Tuning a minibinder against TnpV

The starting design is a 73-residue minibinder, rich in arginine and lysine, that cannot be placed with any confidence on its target, the TnpV protein from Actinomycetota. All structures and changes in binding described here come from computation, not experiment.

Target sequence: MNRYGQMAHDHTRRYRPDSYSQIPDPDAFFAEVGEEIAAEVSRLRDEILGPVRDDETPEEHRLRSYQALATAEELAMADHPLLQPDPSEEAEDWSDDPDLAHHYRDLAEINQAMNTAL

Starting binder: SKARRRLVRRLVRLRRRRLMRKLRAFEKKSGVKLLRINQYLSPGGGNVIFVVIFRDKKGRIIIYPIFVNLNNQ

Predicted starting complex, target first:
């Protein structure tokens, strides 16, 4: 499992345990998620980097490539649903608000139903 | 392969339709408003995530990922 898959796995297990419990093979699932993120990072990096420039040395190109990769990682991970910032605050809000807790419980039940035969 | 990708897209469409029926029932039961569904298909095509976004009666935003294994049927 690549770094992105490991992050998504650990994040979901820690902060969305009801969703995590619905995944029959989490290692396989997050390995695939990790490959999806890696592919998006690669696509974004190539788009940001663009073609080699005429007035650019090989070392300047390598630096720009590294910077493009870092930017691409930041963008891909910031928008990914399994890597959203501050999920722990949402989890704490669930426990303290009975209406919100009921909503999340109902959604977890829907998730379970989506993975049941029929 | 093209045949496998077509099968996966068909399975995702069927699961999305089933999910929509359940989410509409949830809207009526809970008084929430469905704002958006984003979907993310794994590269191997064995799993899909439907990220559902609602507004509740108090105006709060609820974001919840629904994990679906397509091979578990």

Each step makes substitutions in the baseline, the best binder so far.

1. Binder Ile63, on the third strand, has no reliable contacts to begin with. Does I63R reduce predicted affinity for the target? No, it raises it, and the variant becomes the baseline. The binder now settles into a pose, with the backbone of Arg63 hydrogen-bonding to target Arg16. A backbone bond does not require arginine, so it hardly explains the gain.

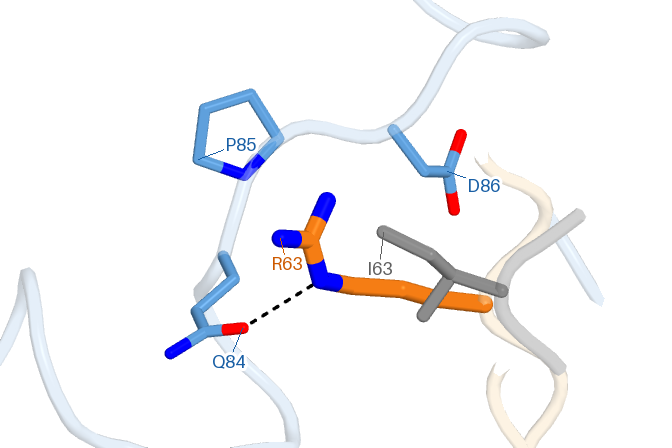
I63R beside target Gln84, Pro85 and Asp86, with the old side chain gray, the new one orange and target residues blue. Here and below, any dashes link polar atoms that lie close in one sampled model; the discussion ignores those that don't recur across predictions.

2. Y40H alters the first strand, and S42T, P43A and G46S the following loop. Tyr40 grazes target Glu36 and His80, Ser42 grazes Phe29 and Glu32, Pro43 rests on both glutamates, and Gly46 has no lasting partner. Is binding predicted to rise, fall or hold? It rises, and all four are kept. His40 hydrogen-bonds to target Glu36 and lies against Pro81, while the Ala43 backbone also bonds to Glu36. Hydrogen-bond donors plausibly suit this acidic patch, though no substitution can be credited alone.

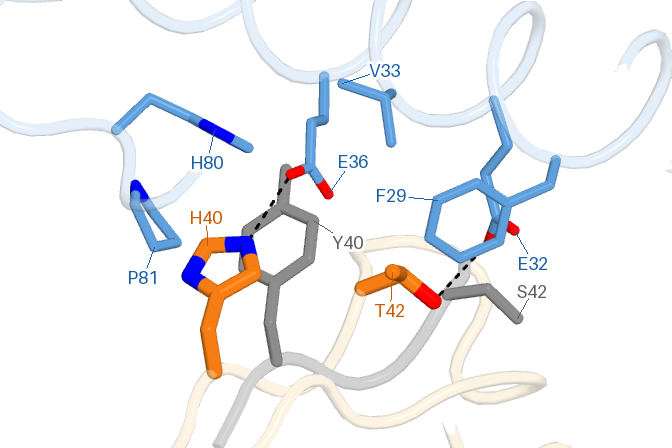
Y40H and S42T near target Phe29, Glu32, Glu36, His80 and Pro81.

3. N47F replaces a second-strand asparagine lying on target Phe29. Y64K replaces a third-strand tyrosine that touches target Arg16, Tyr104 and Leu107 and hydrogen-bonds to Asp18, Ser19 and the Ala108 backbone. For modelled binding, is this an upgrade or a downgrade? An upgrade, and both carry forward. Phe47 spreads over target Pro24, Ala28, Phe29 and Glu32, while Lys64 bonds to Gln22 and still touches Tyr104 and Leu107. The new ring may bury more nonpolar surface, but the two effects cannot be separated.

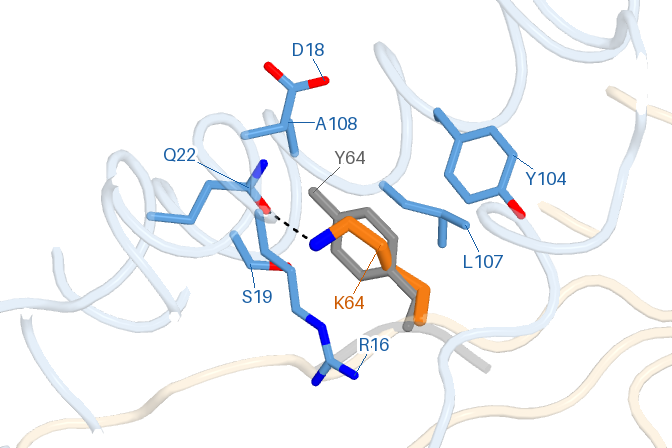
Y64K among target Arg16, Asp18, Ser19, Gln22, Tyr104 and Leu107.

4. In the binder's helix, Leu7 has no stable target contact and Lys29 forms a salt bridge with target Asp106. What is the net effect of L7R with K29R? A predicted gain in binding, so both join the baseline. Arg7 finds no regular partner either, and Arg29 keeps the bridge. With only small rearrangements around target Glu36, the contacts leave the gain unexplained.

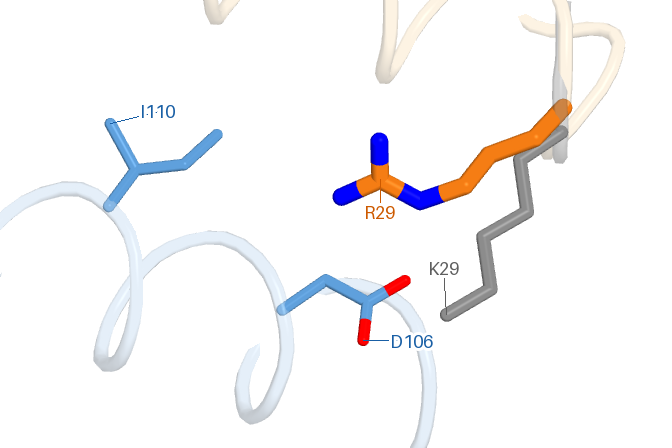
K29R beside target Asp106 and Ile110.

5. The binder's terminal Gln73 brushes target Asn115, Thr116 and Ala117. Is Q73N affinity-enhancing, affinity-reducing or affinity-neutral? It is predicted to be about neutral, and the baseline stands. Asn73 only skims target Thr116, Ala117 and Leu118, so shortening this loosely held amide probably matters little.

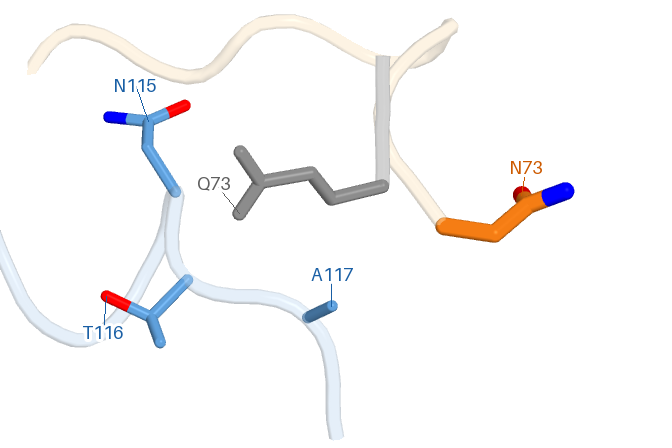
Q73N near target Asn115, Thr116 and Ala117.

6. R18Y, H40Q, K64T and Q73H come together. Helix residue Arg18 bonds to the target backbone at Ala113 and Thr116 and touches Met114. His40 engages target Glu36 and Pro81, Lys64 reaches Gln22, Tyr104 and Leu107, and Gln73 brushes the target's tail. Does the variant gain or lose affinity? It loses a great deal in the prediction and is dropped. Tyr18 keeps only target Met114 and Thr64 only Leu107, while Gln40 retains its partners and His73 stays peripheral. Lost contacts at position 64 or 18 could be responsible.

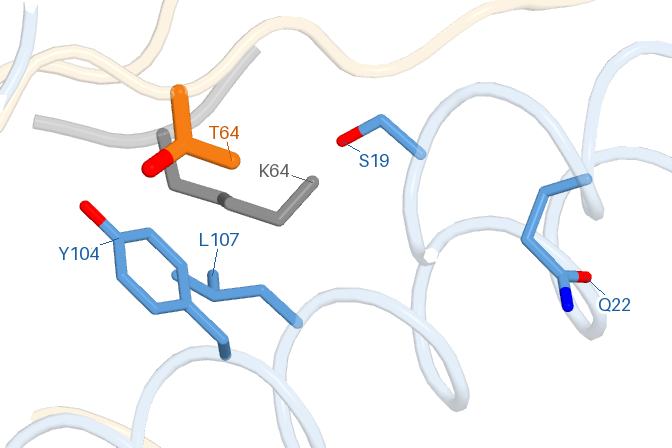
K64T with target Ser19, Gln22, Tyr104 and Leu107.

7. On the third strand, Arg63 and Pro65 make only glancing contacts, both including target Asp86. Do R63M and P65T reduce predicted affinity? Yes, they reduce it, and neither is kept. Met63 leans on target Pro87, and Thr65 grazes Gln22 and Asn111. Losing a positive charge near an acidic loop may hurt, which would fit step 1, but so may losing proline's rigidity.

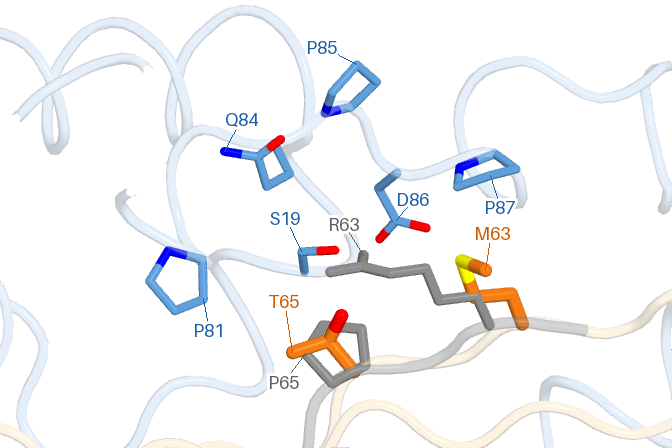
R63M and P65T near target Ser19, Pro81, Asp86 and Pro87.

8. Binder Ala43 rests on target Glu36. Does A43G raise, lower or preserve binding? It sharply lowers computed binding, so alanine stays. The loop makes new hydrogen bonds to Glu36, but binder His40 lets go of that residue and Thr42 loses its bond to target Glu32. Removing one methyl group probably frees the loop to adopt a less useful shape.

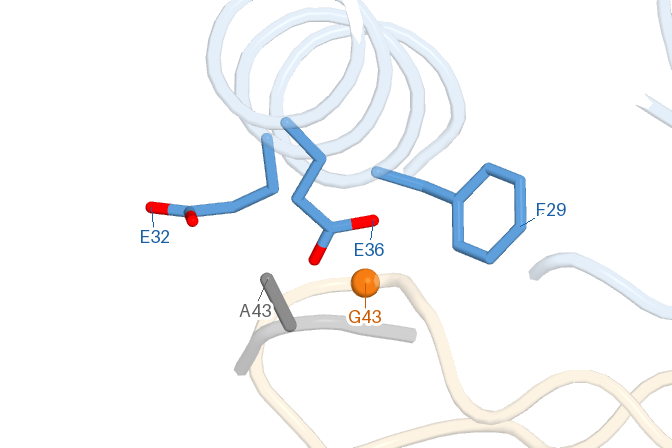
A43G by target Phe29, Glu32 and Glu36, with the old binder laid onto the new pose.

9. Helix residue Phe26 nestles among target His103, Asp106, Leu107 and Ile110, and loop residue Thr42 bonds to target Glu32. Is F26H with T42K an upgrade or a downgrade? A large predicted downgrade, which is discarded. His26 hydrogen-bonds to target His103 and Asp106 but leaves Leu107. Lys42 forms a salt bridge with target Glu36, while binder His40 loses its hold there. The new polar pairings apparently cannot repay the contacts they displace, though either substitution could dominate.

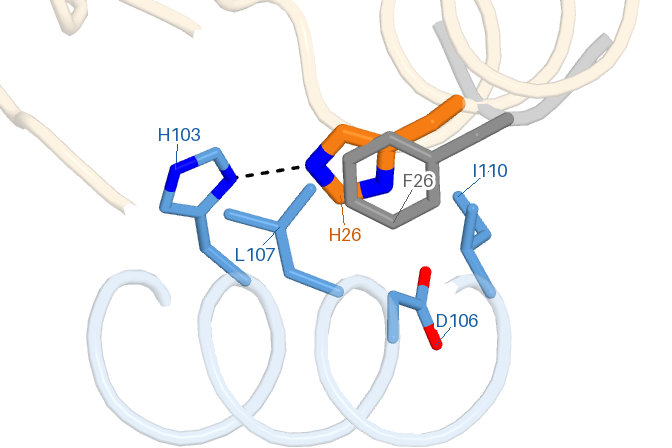
F26H among target His103, Asp106, Leu107 and Ile110.

10. The backbone of binder Gly44 bonds to target Glu32. What net effect does G44S have? A loss in modelled binding, so glycine remains. Ser44 also bonds to Glu32, but the backbone of binder Ser46 no longer does, and His40 stops packing against target Glu36. This turn may need a backbone geometry that comes most easily to glycine.

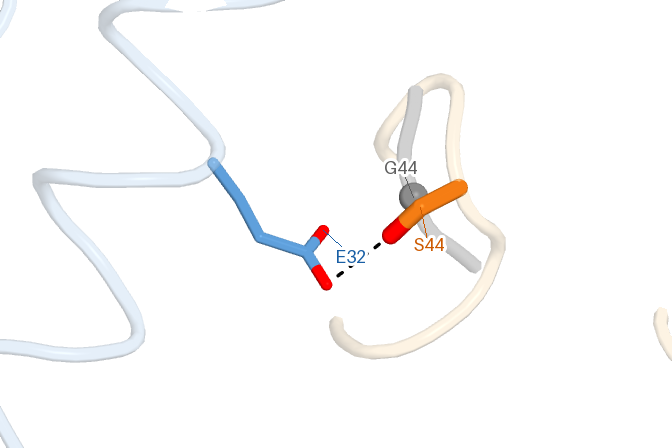
G44S beside target Glu32.

11. In the helix, Leu23 skims target Leu107 and Ile110, and Ser30 skims His103 and Asp106. Is L23V with S30T enhancing, reducing or neutral for affinity? Roughly neutral by prediction, leaving the baseline unchanged. Thr30 settles against target His103, while Val23 has no consistent partner and binder Phe26 slips off target Ile110. Small gains and losses may cancel.

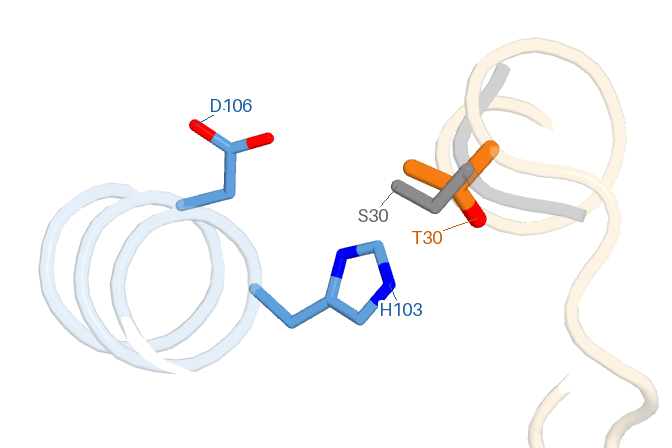
S30T next to target His103 and Asp106.

12. L19Q and L23E alter the helix, and L41V and P65K the strands. Leu19 lies on target Met114, whereas Leu23, Leu41 and Pro65 touch the target only lightly. Is affinity gained or lost? Predicted affinity falls steeply, and the variant is set aside. The pose shifts, Gln19 and Glu23 hold no contact, and Lys65 bonds to the target backbone at Leu82 and Gln84 but sits close to Arg16. Charge repulsion and a less hydrophobic helix face are both plausible causes.

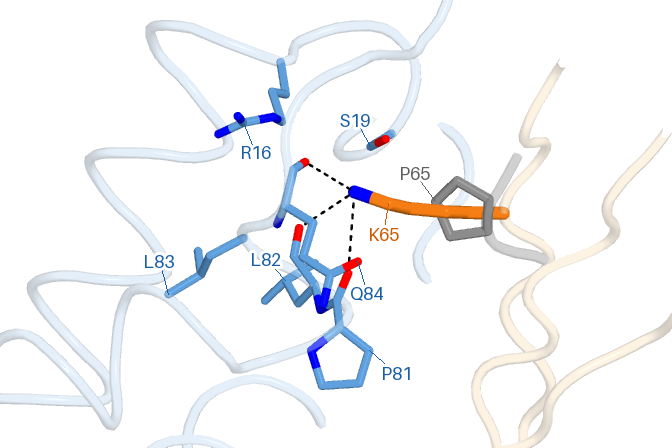
P65K near target Arg16, Leu82 and Gln84, with the old binder laid onto the new pose.

13. Binder Arg18 bonds to the backbone of the target's tail and touches Met114, while Ser30 just reaches target His103 and Asp106. Do R18L and S30Y reduce predicted affinity? No, they leave it about as is, and are not adopted. Leu18 keeps only Met114, while Tyr30 covers His103 and hydrogen-bonds to Asp106. Either arginine's bonds are dispensable or tyrosine may make up for them.

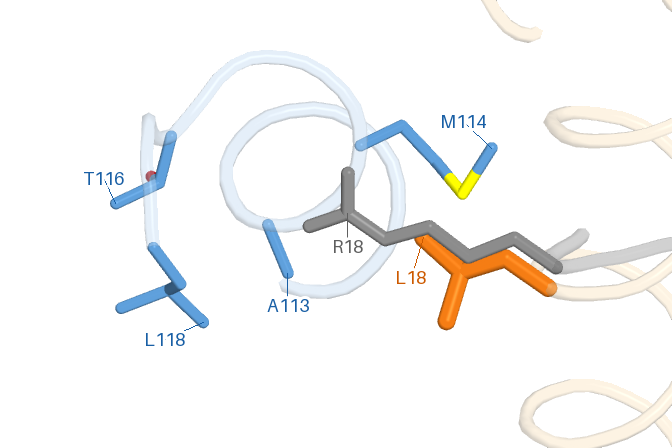
R18L beside target Ala113, Met114, Thr116 and Leu118.

14. Helix residue Lys22 stretches across target Ile110, Ala113 and Met114. Does K22I raise, lower or preserve binding? It roughly preserves computed binding, and lysine stays. Ile22 reaches only Ile110 and binder Arg29 loses its salt bridge, but binder Leu23 and Ile66 close onto target Ile110 and Met114, respectively. That repacking seems to compensate.

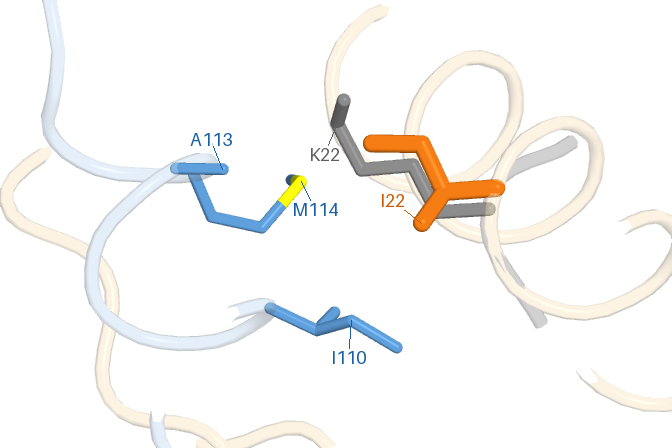
K22I with target Ile110, Ala113 and Met114.

15. On the second and third strands, Val52 grazes target Leu107 and Ile66 rests on Asn111. Is V52F with I66T an upgrade or a downgrade? A severe predicted downgrade, and neither is retained. The binder can no longer be placed reliably, so there are no new contacts to read. A bulky ring might crowd the interface, or threonine might weaken nonpolar packing.

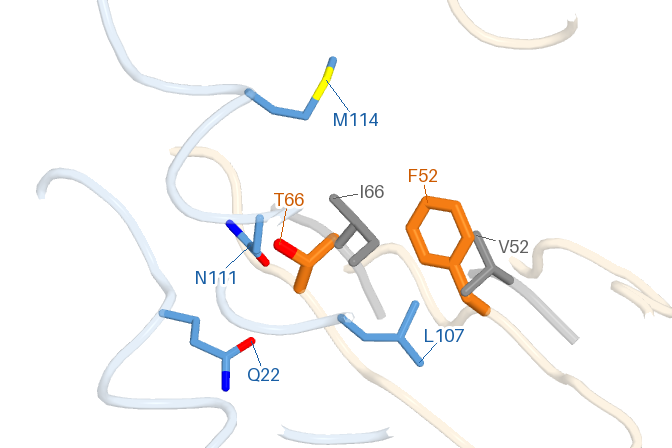
I66T and V52F near target Gln22, Leu107, Asn111 and Met114, with the variant laid onto the earlier design's pose.

16. K64E reverses the charge of the lysine that bonds to target Gln22. F67V shrinks a third-strand residue surrounded by target Ser19, Gln22, Ile23, Phe29 and Leu82, whose backbone bonds to Asn111 and Asn115. What is the net effect? A loss in predicted binding, so the baseline holds. Glu64 gains a salt bridge to target Arg16 and a bond to Ser19, but Val67 gives up Ser19, Gln22, Leu82 and the Asn111 bond. Losing the ring may outweigh the bridge, although neither change is tested alone.

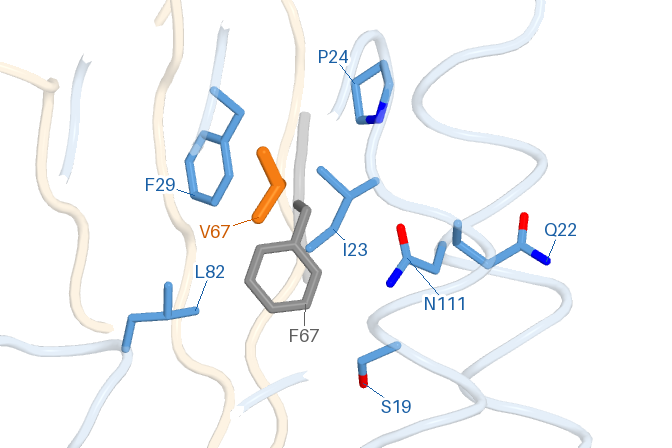
F67V among target Ser19, Gln22, Ile23, Phe29, Leu82 and Asn111.

The best design overall emerges from step 4 and carries L7R, K29R, Y40H, S42T, P43A, G46S, N47F, I63R and Y64K. Its interface is confidently modelled, and it is predicted to bind far better than the start.

Final binder: SKARRRRVRRLVRLRRRRLMRKLRAFEKRSGVKLLRINQHLTAGGSFVIFVVIFRDKKGRIIRKPIFVNLNNQ

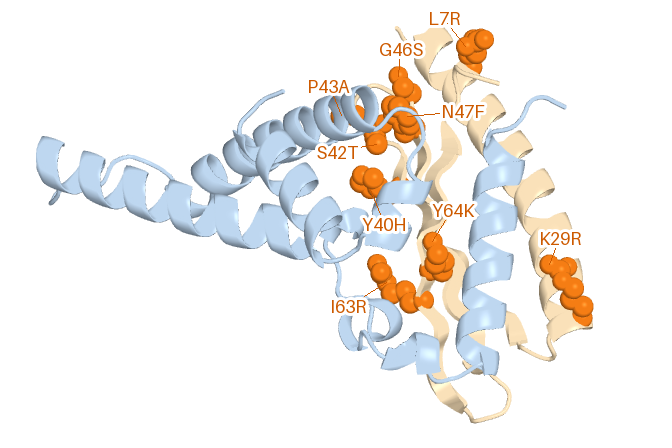
The final complex, with the target pale blue, the binder pale orange and side chains that differ from the start as orange spheres.

The predictions favor a binder that engages three areas of TnpV. At target Glu32 and Glu36, they favor a precisely shaped run of hydrogen-bond donors: binder His40 followed by small residues at Thr42, Ala43, Gly44 and Ser46. Single substitutions support alanine over glycine at 43 and glycine over serine at 44. Around target Phe29, the preferred design places the aromatic rings of Phe47 and Phe67. Along the target helix from His103 to Met114, it offers nonpolar surface from Leu19, Phe26, Ile62 and Ile66, plus the long side chain of Lys64. The evidence for these last two areas comes from contacts and combined substitutions, so it is less direct.

Arginine is also favored over isoleucine at binder position 63, while positions 22, 30 and 73 appear tolerant. The predictions argue against making the buried helix face polar, putting positive charge beside target Arg16, or pairing a bulky residue at 52 with a polar one at 66. They also discourage adding a hydrogen bond or salt bridge at the cost of existing packing or loop shape.